# Designing a nanobody against ribosomal protein uL18

Our target was uL18, a protein of the large subunit of the bacterial ribosome. The site consisted mainly of strands and loops, with a little helix, and it offered aromatic side chains alongside polar and charged groups.

The target sequence: MKSSKFLARKRRGLKAKYVIKQTNKPRLVVFRSISHIYCQVVQPSSKGDVVIAQASTVEKDLRSKLEGSKVEQAKAIGKLIAERTLNGKVSEIAFDRNGFNYHGRIKALADAAREAGLNF

The starting nanobody, 120 residues long: QVQLVESGGGLVQAGGSLRLSCAASGFTFPIYFMNWFRRAPGKEREFVAAINWNRGFTFYTDSVQGRFTISRDHAKNTVSLQMNSLRPEDTAVYYCAAEERRGDEIKEYWGQGTRVTVSA

Backbone model:
């Protein structure tokens, strides 16, 4: 039986590796405004962030097709950003709620993105 | 009292460039987003570009992507819109809009607009 001290050291090492991987992952950054929701998947690089995909309720072609509440629109954006990110050959991301509470439109976007295939 | 003052509008030939500027003052809480919207004659107001004040994330409507660049200057408390390769369809009154953020609450403010006319 392994000692609890041994397991604690192993867990701390795995946590550190996890944090390093999370800081280098592409990030799905979400911005909620009064009327709109925006998001980008960005990859950190030595030359700054590179945008892999973006989606928002301000896209002109989407505005005519988006219906329902702002929460339902956030779900549509979550699905769209996931599709565009996957098309860019990225599936694993870190979710950045930009300091907003995880509910409402933020949660709806995130849940839809996971359902459509993003891992976070 | 929040004030947004646009400048830089005018008449320009197609293919030309203009730089719009918006000076912001009077906020009680942090600026969250600075935006440009436009209204062409007989049409509803449409989104053009946005920049997140602190993190610098930018968003553009499809028709201006690659031609317009939004930027901010924290020292001068200004947002700018560099408009290149202008087309007659870019003719509109351009409005600066700012979002002030307190936690999950966002309050929106609008400037008076600056006219841009692009002749063929």
């Amino acid at each position: 039986m392994k000692s609890s001290k041994f397991l604690a050291r192993k867990r701390r090492g795995l946590k550190a590796k996890y944090v390093i991987k999370q800081t280098n992952k592409p990030r799905l950054v979400v911005f909620r405004s009064i009327s709109h929701i925006y998001c980008q998947v960005v990859q950190p690089s030595s030359k700054g962030d590179v945008v892999i995909a973006q989606a928002s309720t301000v896209e002109k072609d989407l505005r005519s097709k988006l219906e329902g509440s702002k929460v339902e629109q956030a779900k549509a954006i979550g699905k769209l950003i996931a599709e565009r990110t996957l098309n860019g050959k990225v599936s694993e991301i870190a979710f950045d709620r930009n300091g907003f509470n995880y509910h409402g439109r933020i949660k709806a976007l995130a849940d839809a993105a996971r359902e459509a295939g993003l891992n976070f | 009292q929040v004030q947004l003052v646009e400048s830089g509008g005018g008449l320009v030939q197609a293919g030309g460039s203009l730089r719009l500027s918006c000076a912001a003052s009077g906020f009680t809480f942090p600026i969250y987003f600075m935006n440009w919207f436009r209204r062409a004659p007989g049409k509803e107001r449409e989104f053009v570009a946005a920049i997140n004040w602190n993190r610098g994330f930018t968003f553009y409507t499809d028709s201006v992507q690659g031609r317009f660049t939004i930027s901010r200057d924290h020292a001068k408390n200004t947002v700018s819109l560099q408009m290149n390769s202008l087309r007659p369809e870019d003719t509109a009154v351009y409005y600066c809009a700012a979002e002030e953020r307190r936690g999950d609450e966002i309050k929106e403010y609008w400037g008076q607009g600056t006219r841009v006319t692009v002749s063929a």

Numbering runs sequentially along each chain and follows no antibody scheme. All the structures and binding outcomes here were computed, and none was tested by experiment.

In the starting model, the binder's CDR2 lay across the target's strands, around Phe31, Tyr38 and Gln40. CDR3 met the target loops bearing Ile34 and Phe100, and CDR1 touched both regions. Each design applied one or more swaps to the baseline, meaning the best design up to that point.

1. The R101M variant, changed in CDR3, was predicted to bind less avidly than the baseline. Binder Arg101 had rested against target Phe100 while hydrogen bonding to the backbone of target Asn98 and Gly99. Methionine kept the contact with the ring, but its side chain cannot donate hydrogen bonds, which probably explained the loss. Arginine stayed.

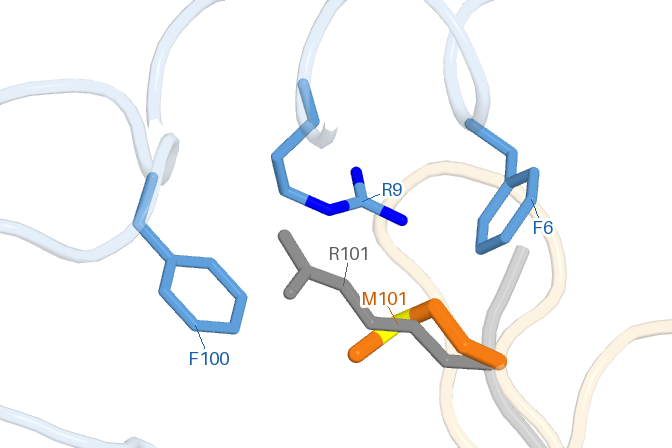
R101M near target Phe6, Arg9 and Phe100, with the old binder laid onto the new pose, the old side chain in gray, the new one in orange and target residues in blue. Throughout, dashed lines are the polar contacts of just the one model drawn; the text goes by what most predictions agree on, which may be fewer bonds.

2. The next design modeled N52F, in CDR2, and it appeared to leave binding about the same. Asparagine had touched target Phe31, and phenylalanine reached target Asn98 as well. Elsewhere, binder Asp104 gained a hydrogen bond to target His103, while binder Tyr32 lost its packing against target Arg32. These changes may have offset each other, and the swap was not kept.

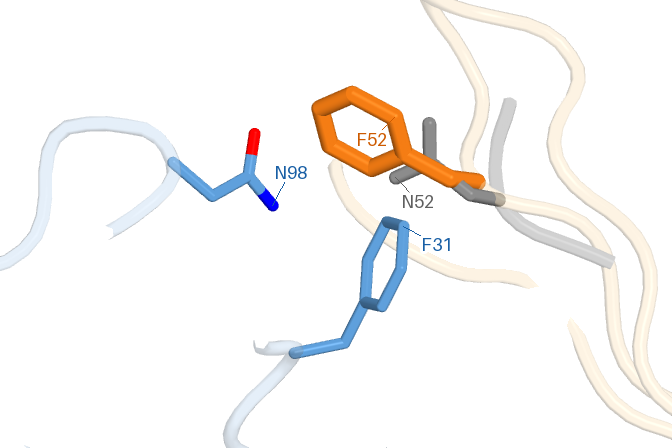
N52F beside target Phe31 and Asn98.

3. According to the prediction, the CDR3 variant D104S bound far worse than the baseline. Serine preserved the hydrogen bond from the binder's backbone to target Arg32. But aspartate had also nestled against target Asn101, bonding to its side chain and backbone, and all of that disappeared. The shorter, uncharged serine seemed unable to replace the carboxylate, and Asp104 remained.

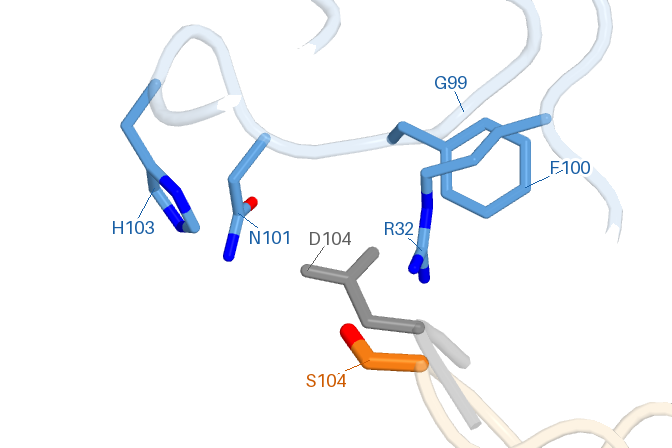
D104S with target Arg32, Phe100, Asn101 and His103.

4. Applied to the baseline, I106L in CDR3 favored binding in the model. Leucine stayed against target Ser33 and Ile34 but gave up isoleucine's contact with target Phe100, while binder Glu99 gained a contact with target Ile34. Leucine and isoleucine differ only in where they branch, so the benefit plausibly came from a shape that suited this loop. This design became the baseline.

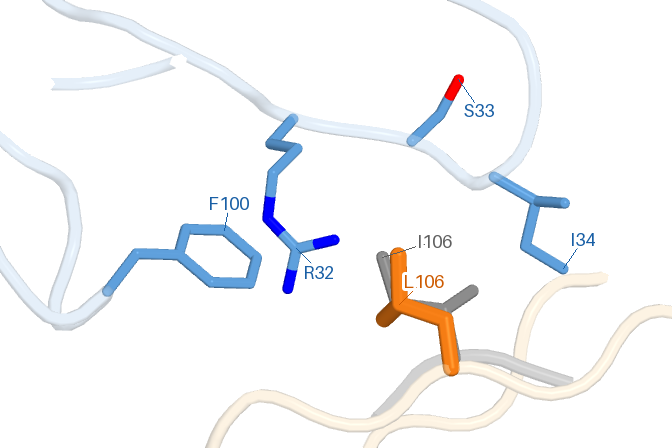
I106L among target Arg32, Ser33, Ile34 and Phe100.

5. The model said R101F greatly weakened the interface. Like methionine, phenylalanine kept contact with target Phe100 and lost the hydrogen bonds to target Asn98 and Gly99. This time binder Asp104 also lost its bonds to target Arg32 and the backbone of target Asn101. That wider disturbance may have accounted for the larger penalty, and the swap was dropped.

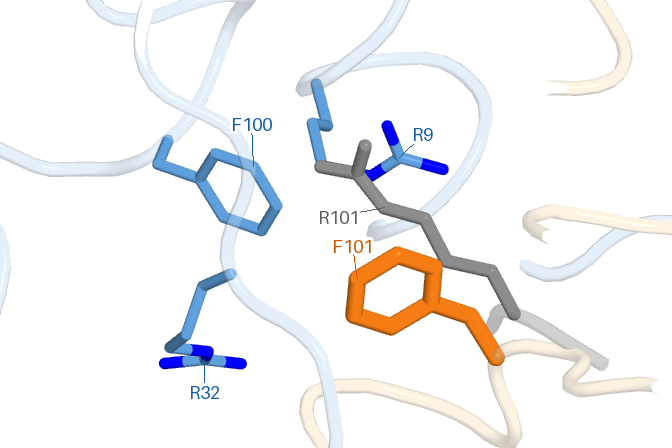
R101F near target Arg9, Arg32 and Phe100, with the old binder laid onto the new pose.

6. The K107S variant was expected to bind about as well as the baseline. This CDR3 lysine had only grazed target Ile34, and serine did the same. Neither length nor positive charge seemed to matter much at this fringe of the interface, and the baseline stood.

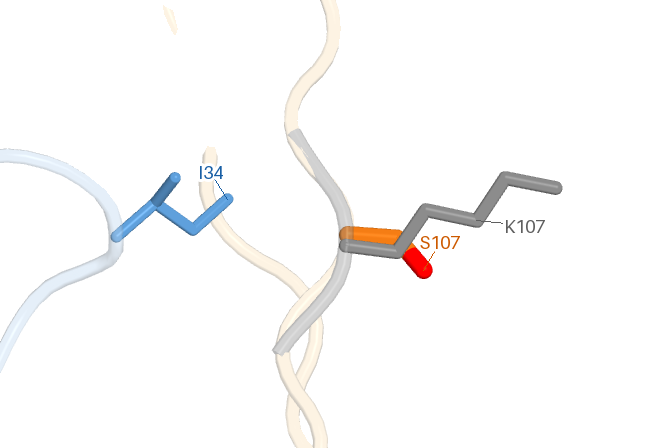
K107S beside target Ile34.

7. Modeled next was Y32R+N35T, in CDR1, and it appeared to impair binding severely. Binder Tyr32 had lain against target Phe31, Arg32 and Phe100 and hydrogen bonded to the backbone of that arginine. Its replacement merely brushed Phe100. Binder Asn35 had made faint contact with target Tyr38, and threonine found no lasting partner. Binder Glu99 also lost its contact with target Ile34, and binder Arg101 its bond to target Asn98. Losing the tyrosine looked the likelier cause, though the paired swaps left that unsettled. Neither was kept.

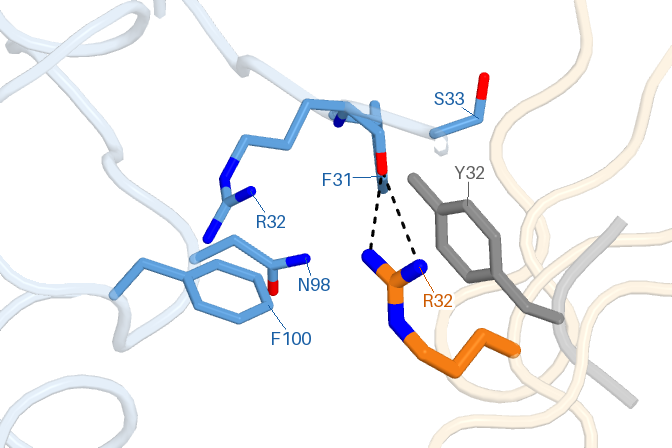
The binder's Y32R swap with target Phe31, Arg32 and Phe100.

8. By the prediction, K107R bound much as the baseline did. Arginine retained the positive charge and, like lysine, only skimmed target Ile34. Together with the serine result, this suggested a tolerant position. The baseline was unchanged.

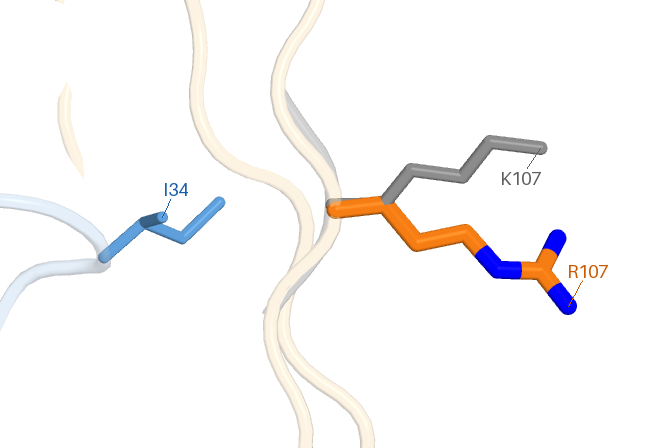
K107R beside target Ile34.

9. Applied to the baseline, R101H strongly disfavored predicted binding. Histidine hardly reached target Phe100 and made none of arginine's bonds to the target backbone, while binder Asp104 lost a hydrogen bond to target Asn101. Histidine can donate hydrogen bonds, so the position apparently depended on arginine's reach or charge as well. The swap was discarded.

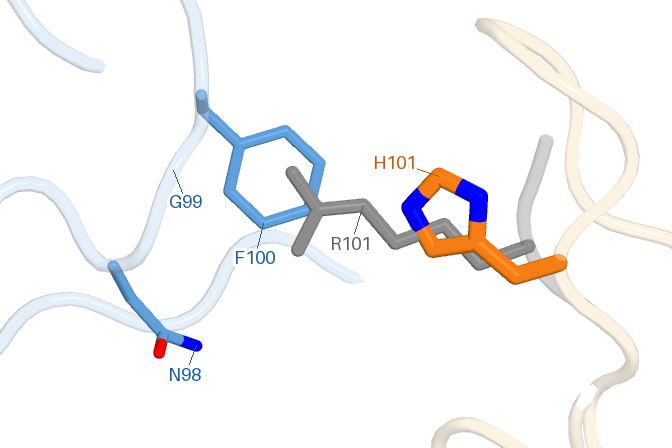
R101H with target Asn98, Gly99 and Phe100.

10. The model said A50Y+L106V weakened the interface by a wide margin. In the baseline, Ala50 of CDR2 had lightly touched target Tyr38, and binder Leu106 had sat against target Ser33 and Ile34. The variant could not be placed reliably on the target, so there were no new contacts to explain the result or to implicate either swap. Both were dropped.

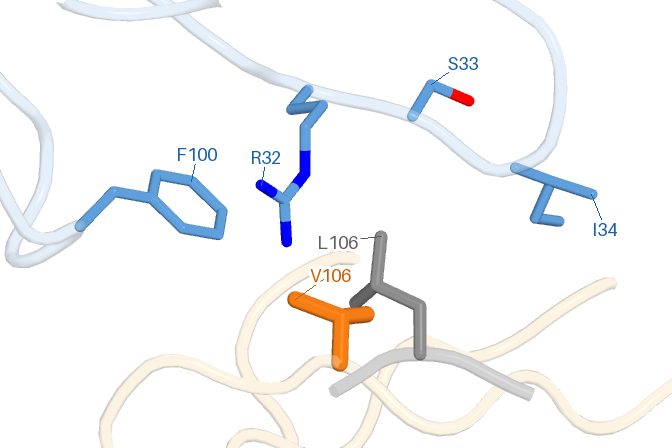
L106V with target Arg32, Ser33, Ile34 and Phe100.

11. The N52F variant, now built on the baseline carrying Leu106, was predicted to bind more avidly. Where asparagine had met only target Phe31, the new ring met target Tyr38 too. Binder Phe59 gained contacts with target Cys39 and Gln54, and binder Asp62 no longer sat near the like-charged target Asp61, although binder Phe33 lost its contacts with target Phe31 and Tyr38. A ring plausibly suited this aromatic patch. The same swap had been neutral in design 2, where it did not engage Tyr38, so its value seemed to depend on context. This design became the baseline.

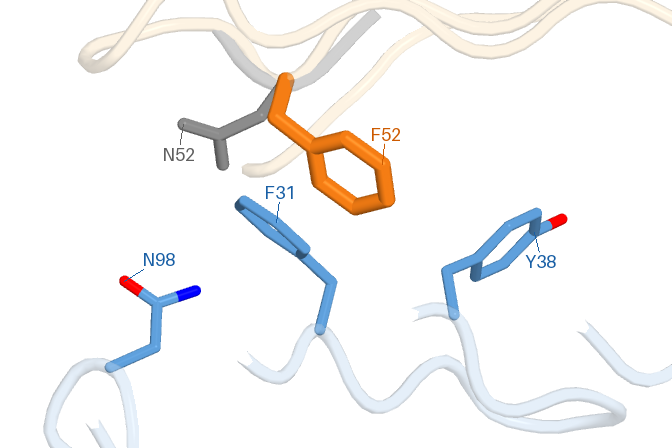
N52F with target Phe31, Tyr38 and Asn98.

12. Here the modeled swap was Y32F, and it appeared to impair binding sharply. Removing just the hydroxyl left the ring against target Phe100 but cost both the packing and the backbone hydrogen bond with target Arg32. The salt bridge from binder framework Glu46 to target Lys60 also went. The hydroxyl probably helped anchor CDR1, a reading consistent with design 7, and tyrosine stayed.

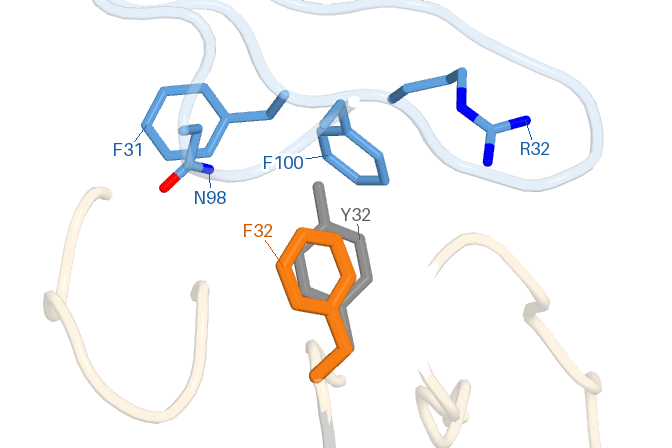
Y32F among target Phe31, Arg32, Asn98 and Phe100.

13. According to the prediction, R101Y+E108V, both in CDR3, bound far worse than the baseline. Tyrosine scarcely met target Phe100 and lacked arginine's bonds to target Asn98 and Gly99. Binder Asp104 again lost its bonds to target Arg32 and the Asn101 backbone. Valine, meanwhile, settled against target Ile34, which glutamate had only grazed. The damage resembled that from other rings at binder position 101, though valine's own effect could not be separated. Neither swap was carried forward.

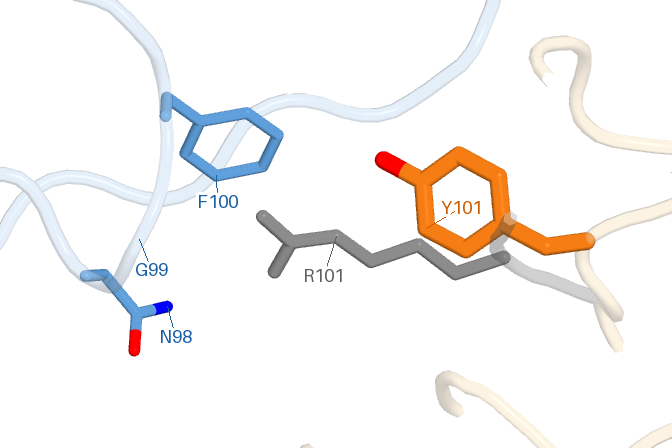
R101Y with target Asn98, Gly99 and Phe100.

14. Applied to the baseline, F52L heavily disfavored binding in the model. Leucine held on to target Phe31 but not Tyr38, and binder Phe33 returned to both. Along CDR2, Arg55 lost its bond to target Asn98, Phe57 its contact with target Val42, and Phe59 its contact with target Cys39. Binder Asp62 also came near target Asp61 again. Hydrophobicity alone seemed insufficient, perhaps because the broad, flat ring helped seat the whole loop. Phe52 remained.

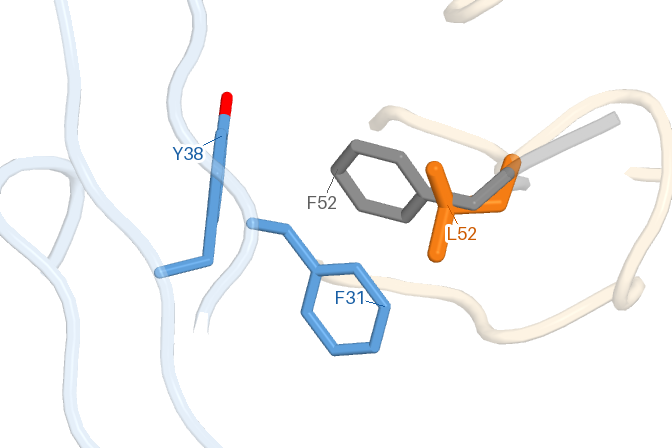
F52L beside target Phe31 and Tyr38.

15. The model said F59L+D104H weakened the interface greatly. Phe59 of CDR2 had spanned target Phe31, Tyr38, Cys39, Gln40 and Gln54, whereas leucine reached only Tyr38 and Gln40. Binder His104 kept bonds to target Arg32 and Asn101 and added contact with Phe100, but lost the bond to the Asn101 backbone. Binder Tyr32 and Phe52 also lost some packing, and a new salt bridge from binder Glu44 to target Arg63 evidently did not compensate. Either swap could have been responsible, and both were set aside.

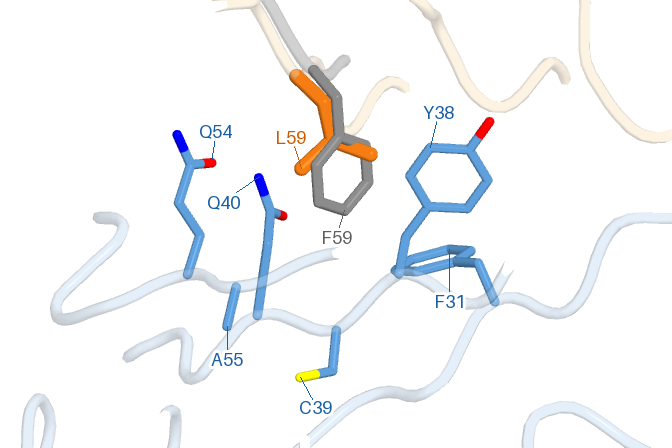
F59L with target Phe31, Tyr38, Cys39, Gln40 and Gln54.

16. This design modeled F33L+K107R, in CDR1 and CDR3, and it appeared to enhance binding. Binder Phe33 had been leaning on target Ser33, which leucine only brushed, and binder position 107 still just grazed target Ile34. The new contacts arose in CDR2, where Arg55 met target Phe31 and Phe57 met target Gln40. A smaller residue at binder position 33 may have let that loop settle. K107R had been neutral on an earlier baseline, but F33L was never tried alone, so the credit stayed with the pair. Both were kept.

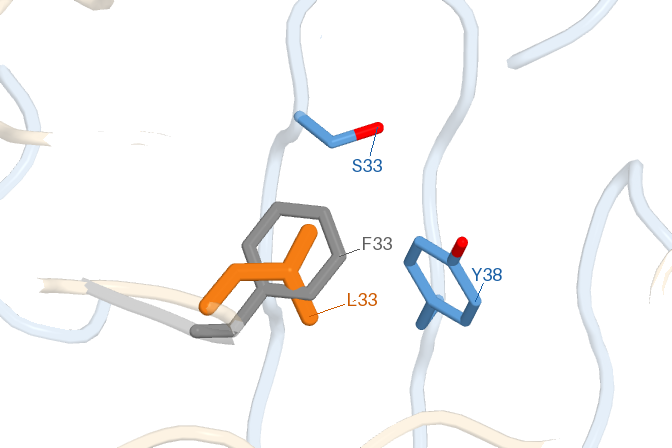
F33L beside target Ser33 and Tyr38.

The best design overall was therefore design 16, carrying F33L+N52F+I106L+K107R. It was predicted to bind far better than the starting nanobody, and its interface was modeled with confidence.

Its sequence: QVQLVESGGGLVQAGGSLRLSCAASGFTFPIYLMNWFRRAPGKEREFVAAIFWNRGFTFYTDSVQGRFTISRDHAKNTVSLQMNSLRPEDTAVYYCAAEERRGDELREYWGQGTRVTVSA

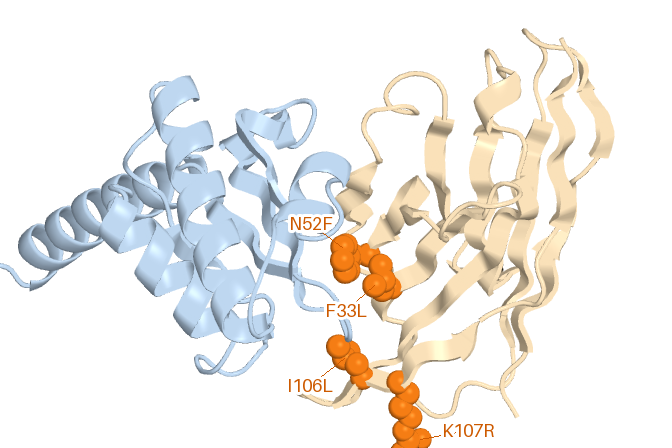
The whole final complex, with the target in pale blue, the binder in pale orange and the side chains that differ from the start as orange spheres.

So what did this target want from a binder? Over its strands, the predictions favored aromatic side chains: binder Phe52 against target Phe31 and Tyr38, accompanied by binder Phe47, Phe57 and Phe59. Salt bridges from binder Glu46 to target Lys60 and from binder Arg55 to target Asp96 completed that surface, though neither was tested by a swap.

Around the loops, the predictions favored specific hydrogen bonds to the target's backbone: from binder Tyr32 to target Arg32, from binder Arg101 to target Asn98 and Gly99, and from binder Asp104 to target Asn101. They also preferred leucine at binder position 106, against target Ser33 and Ile34, and binder Leu33 together with Arg107, while position 107 alone tolerated both swaps tried. The changes to avoid in the binder, on this computed evidence, were removing the Tyr32 hydroxyl, shortening Asp104 to serine, trading the Phe52 ring for leucine, and replacing Arg101, especially with a ring.